The target is a metalloregulator ArsR/SmtB family transcription factor from Alphaproteobacteria.

Target sequence: METEEAADVLAKLGHPVRLRIVQYLVQAGEKGLSVGEIQGLLDIPASTLSHHISNLIAGDLIRQERESRTLRCFVNYKKVEGLVQLLTDKCCMGVDLSHTEAVTEDS

Starting nanobody, numbered sequentially along the chain: QVQLVESGGGLVQPGGSLRLSCAASRSLDDALFAGWYRQAPGKERESVASHVLGVLTRYADSVKGRFTISRDNAKNTVYLQMNSLKPEDTAVYYCTTLYFDSRRGSWGQGTQVTVSS

Here is the predicted structure of the unmutated complex.
Amino acid sequence: METEEAADVLAKLGHPVRLRIVQYLVQAGEKGLSVGEIQGLLDIPASTLSHHISNLIAGDLIRQERESRTLRCFVNYKKVEGLVQLLTDKCCMGVDLSHTEAVTEDS
Amino acid sequence: QVQLVESGGGLVQPGGSLRLSCAASRSLDDALFAGWYRQAPGKERESVASHVLGVLTRYADSVKGRFTISRDNAKNTVYLQMNSLKPEDTAVYYCTTLYFDSRRGSWGQGTQVTVSS
């Protein structure tokens, strides 16, 4: 996962509703959650939920699959794992680019 | 800017235990990432244990089953319980956090852990 891609993912997760959706889906695991289940957990209007789900799909953070008449959402574990590796890898994370550590390099 | 204050390091015999603490100046519920890295002399810094997205827990293979990351949200504190310590666990241990509105992570100053007979 490259720095620009990671920055886009972080921006999408920087909304309380979208973060909650992703957290619920991570907790649900391979089972995922239906749109109705997510709506019940969040207690928000359907149009608001649809907007945030579309945003997360556009960012490749979640995917939907049709199961008969129901749409189920799943977290993209490859995307989440890539973010985790970037944040925990000692290879340059974009998270440290705007602040210089030159004064404390040898601490 | 988030301040991180680490404590709990020290000298311990092989097989012993230590508990590291990291007090954060900001709520950990808002953290994308909160975790522990370590750096042994002459080696590159490596991830040890982390909480990601507030719900995922990850451990390095070398510490699974021996180390446990936890947190106390009331105290904004992240803990690393280190059991069955080995000489290869000797390192400076760093706490780090990343928040949604930050473009960079914050790092503690580090605490030394030395495992020696």
């Amino acid at each position: 996962m490259e720095t620009e891609e990671a920055a886009d993912v972080l921006a999408k997760l920087g909304h309380p509703v979208r973060l909650r959706i992703v957290q619920y889906l991570v907790q649900a695991g391979e089972k995922g959650l239906s749109v109705g289940e997510i709506q019940g957990l969040l207690d928000i209007p359907a149009s608001t939920l649809s907007h945030h789900i579309s945003n997360l799909i556009a960012g490749d953070l979640i995917r939907q699959e049709r199961e008969s008449r129901t749409l189920r959402c799943f977290v993209n574990y490859k995307k989440v794992e890539g973010l985790v590796q970037l944040l925990t890898d000692k290879c340059c994370m974009g998270v440290d680019l705007s602040h210089t550590e030159a004064v404390t390099e040898d601490s | 800017q988030v301040q991180l204050v680490e404590s709990g390091g020290g000298l311990v015999q092989p097989g012993g235990s230590l508990r590291l603490s990291c007090a954060a100046s900001r709520s950990l519920d808002d953290a994308l990432f909160a975790g522990w890295y370590r750096q042994a002399p002459g080696k590159e810094r490596e991830s040890v244990a982390s909480h990601v997205l507030g719900v995922l827990t990850r451990y390095a293979d070398s510490v699974k089953g021996r180390f446990t990351i936890s947190r106390d949200n009331a105290k904004n504190t992240v803990y690393l319980q280190m059991n069955s310590l080995k000489p290869e666990d000797t390192a400076v241990y760093y706490c780090t956090t990343l928040y949604f509105d930050s473009r960079r992570g914050s790092w503690g100053q580090g605490t030394q852990v030395t495992v020696s007979s």

All structures and outcomes here come from computed predictions, with no measured affinities behind them.

The first candidate combined R58K in the binder's CDR2 with F100L in CDR3. R58 had rested against target V84, and F100 against target L13, G14 and L19. Predicted affinity was higher, and this became the running best. K58 packed against target T88 and hydrogen-bonded to it, while L100 exchanged L19 for L10. The shorter lysine may have suited the threonine's position, though either edit could have supplied the gain.

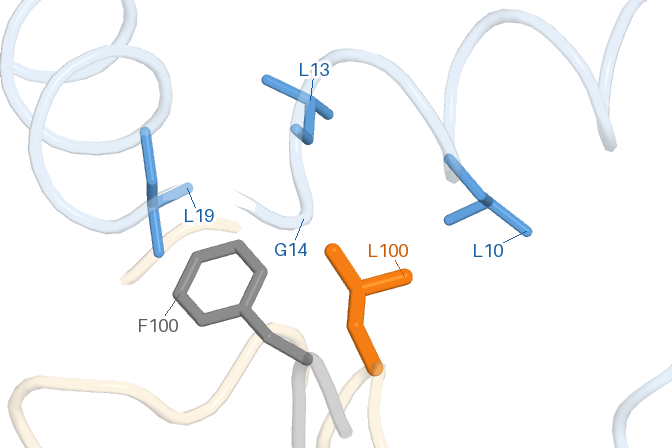
F100L beside target L10, L13, G14 and L19, with the old side chain in gray, the new one in orange and target residues in blue. Each close-up shows one of several predicted models, with close polar atoms joined by dashes; the description keeps to bonds found in a majority of the models.

Next came G54R in CDR2, where the glycine only grazed target Q23. The modelled interface deteriorated sharply, and the edit was dropped. No reliable binding pose emerged, so there were no new contacts to interpret. A long, charged side chain may have been hard to accommodate near target Q23 and the positively charged R20.

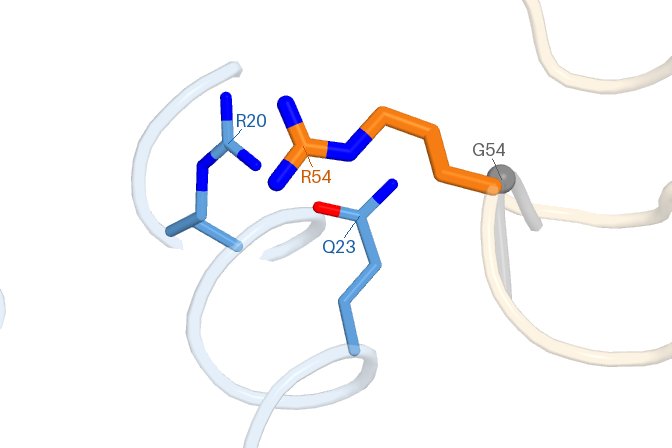
G54R near target R20 and Q23, with the variant overlaid on the earlier design's pose.

The third candidate paired F33L in CDR1 with L100Y. F33 had lain against target L87 and T88, and L100 against L10, L13 and G14. Predicted affinity was much higher, and both edits joined the running best. L33 now met target C91, and Y100 covered G14, H15, P16 and L19. Elsewhere, binder D29 gained a backbone hydrogen bond to target R20, D30 formed a salt bridge with that arginine, and L53 reached target L83. Such widespread changes suggested that the nanobody had settled differently, without showing how much each edit contributed.

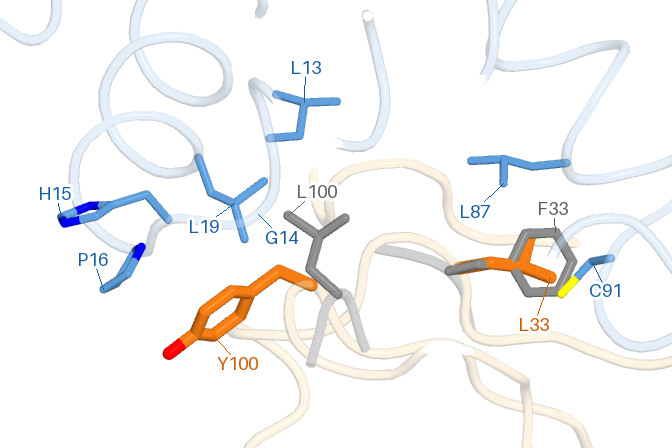
L100Y and F33L among target L13, G14, H15, P16, L19, L87 and C91, with the old binder overlaid on the new pose.

R104S shortened a CDR3 arginine that had leaned on target D96. The edit was predicted to be neutral and was not kept. The serine made no lasting contact with the target, so the arginine's contact apparently contributed little, despite the opposite charges.

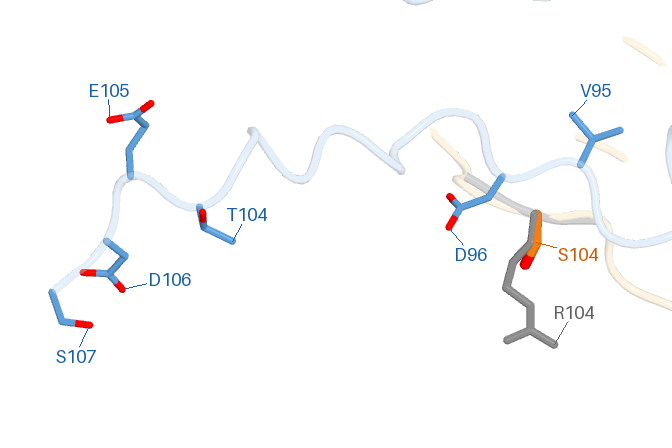
R104S with target V95, D96 and T104 through S107.

T97Y put an aromatic ring on a CDR3 position that had only brushed target C92. Predicted affinity was essentially unchanged, and the threonine stayed. The tyrosine found no steady partner on the target, which probably explains why its extra surface brought nothing.

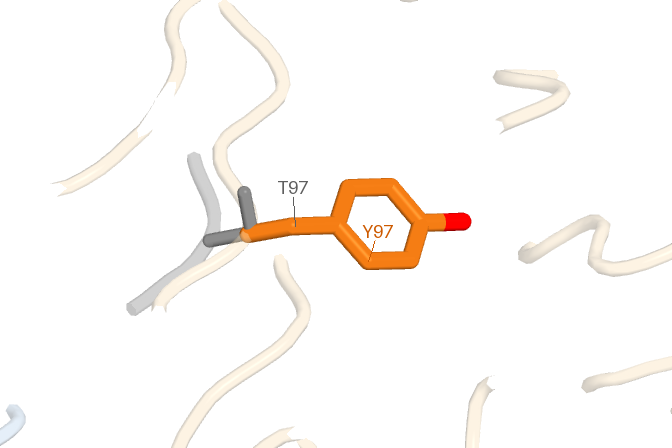
T97Y, with no target residue close enough to be drawn.

G54A returned to the CDR2 glycine at the edge of target Q23. The modelled interface improved, and the alanine was carried forward. It too hardly touched Q23, so contacts did not explain the gain. Alanine restricts the backbone more than glycine does, and it may have steadied the loop without the bulk or charge of arginine.

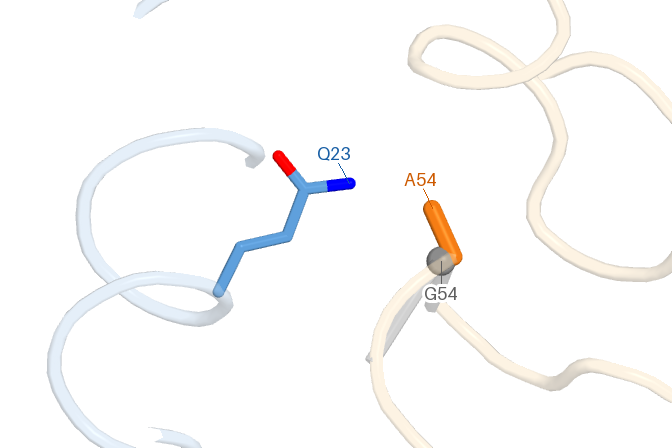
G54A next to target Q23.

In CDR1, L32P replaced a leucine that packed against target L13. By the model, this candidate was far less likely to bind, and it was discarded. It had no dependable pose. Proline shortens the hydrophobic side chain, removes the backbone NH and constrains the loop, any of which could have been responsible.

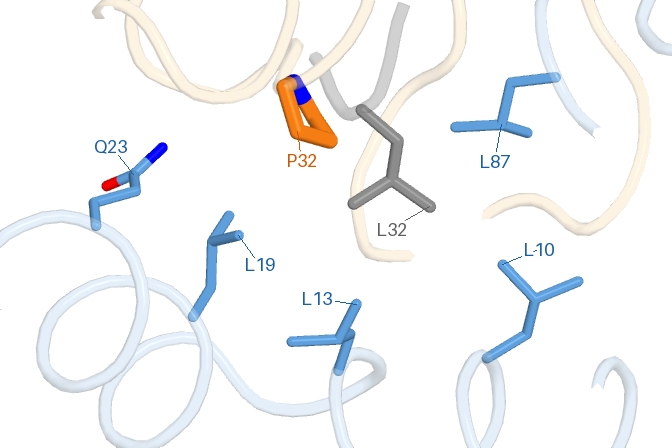
L32P near target L10, L13, L19, Q23 and L87, with the variant superimposed on the earlier design's pose.

Y100F removed just the hydroxyl from the tyrosine lying over target G14, H15, P16 and L19. Predicted affinity was much lower, so the tyrosine remained. The phenylalanine kept G14 and L19 but left H15 and P16 for L10 and L13. Binder L32 shifted from target L13 to L10, L53 lost target L83, and framework W107 lost its hydrogen bond to the backbone of target C92.

This single edit showed that the tyrosine mattered in its own right. No hydrogen bond was seen for its hydroxyl, but the polar tip may have kept the ring near H15 and P16, whereas leucine and phenylalanine both drifted toward the target's leucines.

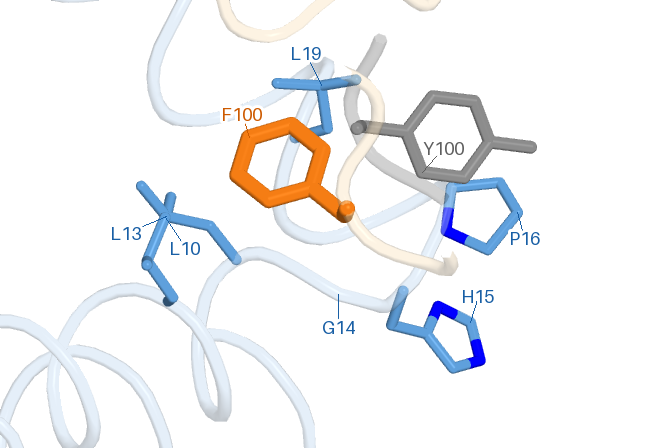
Y100F beside target L10, L13, G14, H15, P16 and L19.

The next candidate carried D29S in CDR1 and R103Y in CDR3. D29 had made backbone hydrogen bonds with target R20 and Q23, while R103 only skimmed target D96, L97 and S98. The pair was predicted to be strongly deleterious and was set aside. S29 kept the bond to Q23 alone, and Y103 packed on target L97. Binder L32, L98 and Y100 lost their respective contacts with target L13, C91 and H15. Removing a negative charge near R20 may have hurt, but the tyrosine could also have disturbed CDR3.

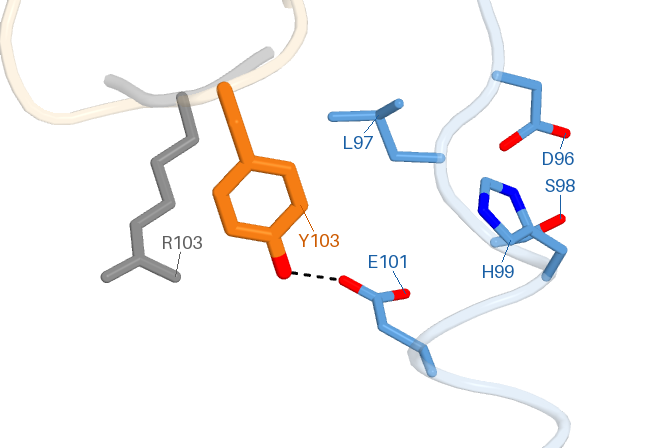
R103Y alongside target D96, L97, S98, H99 and E101.

L98F enlarged a CDR3 leucine that sat against target C91. Predicted affinity stayed about level, and the running best kept its leucine. The phenylalanine held on to C91 and also reached target L87. This spot seemed to accept either hydrophobic side chain without rewarding the larger one.

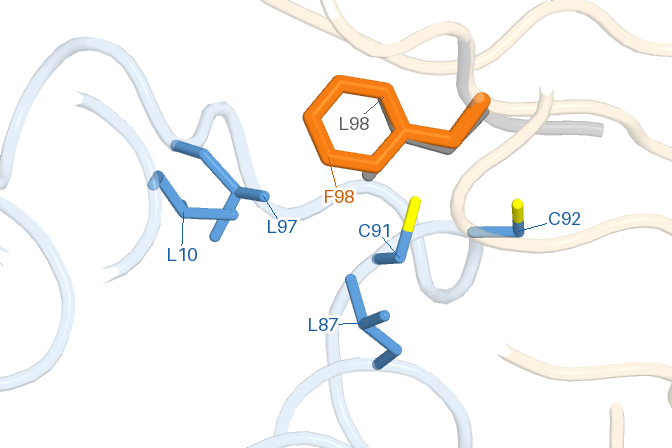
L98F among target L10, L87, C91, C92 and L97.

K58R was then tried together with Y100F. K58 had packed on target V84 and T88 and hydrogen-bonded to T88, and Y100 had spanned G14, H15, P16 and L19. The modelled interface deteriorated greatly, and neither edit was adopted. R58 kept V84 and traded T88 for a salt bridge with target E81, while F100 again slid toward L10 and L13. Binder D29 and D30 lost their bonds to target R20, and L32 moved from target L13 to L87. Y100F alone had already caused a large drop, so the arginine's effect was unclear, but its salt bridge did not rescue the candidate.

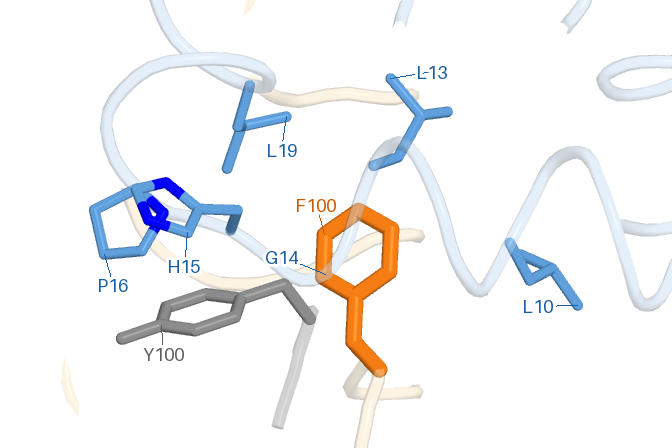
Y100F, made here with K58R, beside target L10, L13, G14, H15, P16 and L19.

Another candidate introduced two serines, D29S and L53S. D29 had backbone hydrogen bonds to target R20 and Q23, and L53 in CDR2 had one to Q23 while packing on L83. The combination was expected to reduce affinity severely and was rejected. No trustworthy pose was found. Losing both a charge near R20 and a hydrophobic contact with L83 could account for this, though the effects could not be separated.

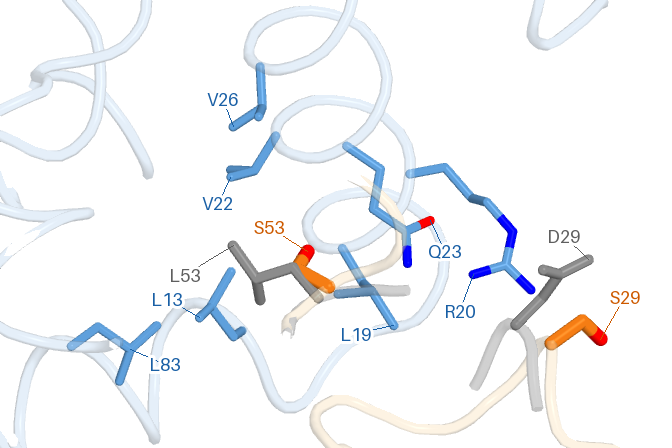
L53S and D29S near target L13, L19, R20, V22, Q23, V26 and L83, with the variant overlaid on the earlier design's pose.

V55F and G105H added bulk to CDR2 and CDR3, respectively. V55 had nestled against target Q23, V26 and Q27, and G105 had scarcely touched C92. Predicted affinity fell steeply, leaving the running best as it was. F55 met the same residues as the valine, and H105 only grazed target L87 and M93. Binder L33 and L98 lost target C91, and T96 lost C92. One or both larger side chains may have pushed the binder off this cysteine-containing loop.

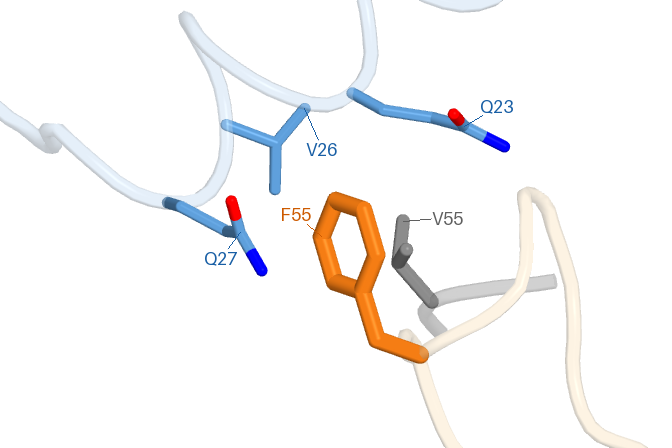
V55F against target Q23, V26 and Q27.

L33W and Y100N changed the leucine on target C91 and the tyrosine on G14, H15, P16 and L19. The resulting candidate was much less likely to bind, by the model, and was not retained. It could not be placed confidently on the target. Tryptophan may have been too large at 33, and asparagine, although polar, lacks the tyrosine's broad packing face. Either could have been enough.

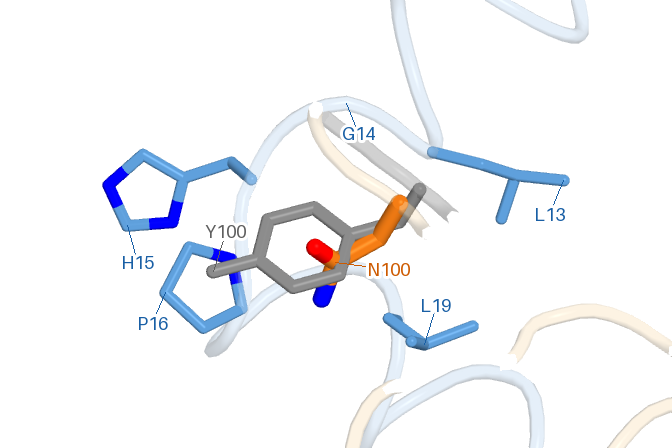
Y100N near target L13, G14, H15, P16 and L19, with the variant superimposed on the earlier design's pose.

L53F enlarged the CDR2 leucine that packed on target L83 and made a backbone hydrogen bond to Q23. Predicted affinity was lower, and the leucine stayed. F53 preserved the hydrogen bond and reached into a hydrophobic patch of target L13, L19, V80, L83 and L87. However, binder L32 moved from target L13 to L19, and T96 and L98 lost target C92 and C91. The ring's extra packing apparently came at the expense of the fit elsewhere.

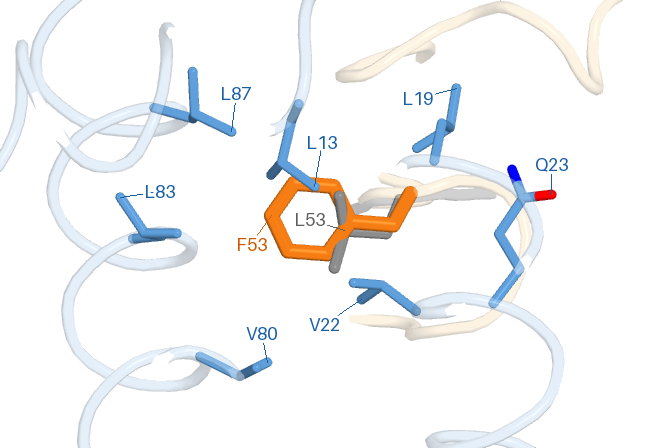
L53F among target L13, L19, V22, Q23, V80, L83 and L87.

V52F in CDR2 was combined with R103Y. V52 had touched target V84, and R103 had lain loosely beside D96, L97 and S98. Together they were predicted to be highly deleterious, and both were left behind. F52 extended from V84 to target L87 and T88, and Y103 again met L97. Binder L33 lost target C91, L53 lost L83, and V55 lost Q23. The ring at 52 may have propped CDR2 away from the target, although R103Y had also appeared in an earlier large drop and was never tested alone.

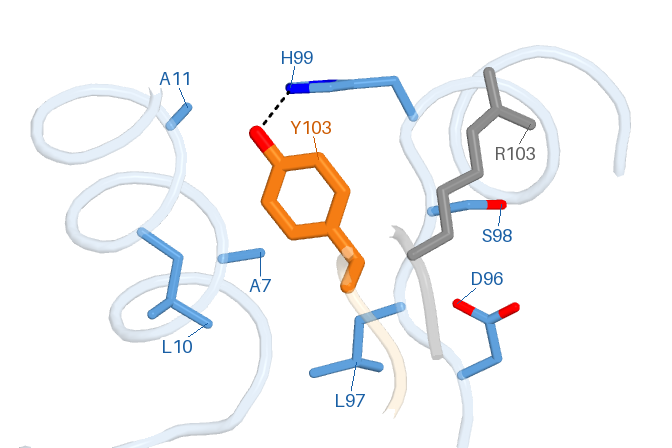
R103Y with target A7, L10, A11 and D96 through H99.

D30F and R103S replaced the CDR1 aspartate that formed a salt bridge with target R20 and the arginine that skirted D96, L97 and S98. The pair was expected to reduce affinity and was not taken forward. F30 packed on target P16, while S103 packed on L97 and S98 and made a backbone-to-backbone hydrogen bond with L97. The salt bridge was gone, as was binder D29's bond to R20. Losing the hold on R20 plausibly outweighed the new contacts, though neither edit was isolated.

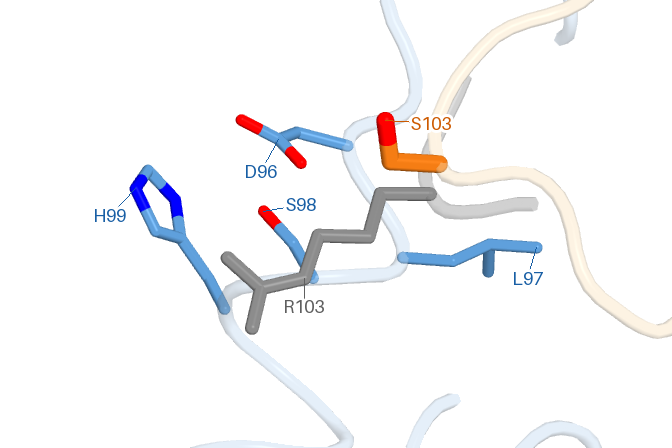
R103S alongside target D96, L97, S98 and H99.

The best design overall was the G54A candidate, which differed from the start by F33L, G54A, R58K and F100Y. Its modelled interface was confident, and its predicted affinity was much higher than the starting nanobody's.

Final sequence: QVQLVESGGGLVQPGGSLRLSCAASRSLDDALLAGWYRQAPGKERESVASHVLAVLTKYADSVKGRFTISRDNAKNTVYLQMNSLKPEDTAVYYCTTLYYDSRRGSWGQGTQVTVSS

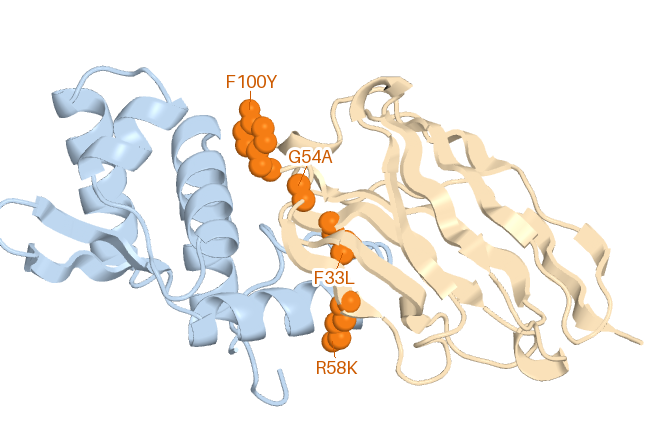
The whole final complex, with the target in pale blue, the binder in pale orange and the side chains that differ from the start as orange spheres.

For this target, the predictions favored tyrosine at binder position 100, covering target G14, H15, P16 and L19, along with aspartates at 29 and 30 near target R20. They favored moderately sized hydrophobic side chains against the target's helices: binder L32 on L13, V52 on V84, L53 on L83, and V55 and L56 on V26. Alanine was preferred at 54, and lysine at 58 supplied a hydrogen bond to target T88. Binder L33, T96 and L98 held target C91 and C92, supported by framework Y37, R45, S47 and W107 along the stretch from target L87 to M93. Tyrosine at 97, phenylalanine at 98 and serine at 104 made little predicted difference.

The clearest things to avoid, by the model, were phenylalanine at 100 or 53, arginine at 54 and proline at 32. Bulkier residues at 33, 52, 55 and 105, tyrosine at 103, asparagine at 100, serine at 53 and loss of either aspartate were also disfavored, though only in paired edits. Overall, the predictions favored keeping the contacts at target H15, P16, R20, C91 and C92 intact together over adding packing at any one spot.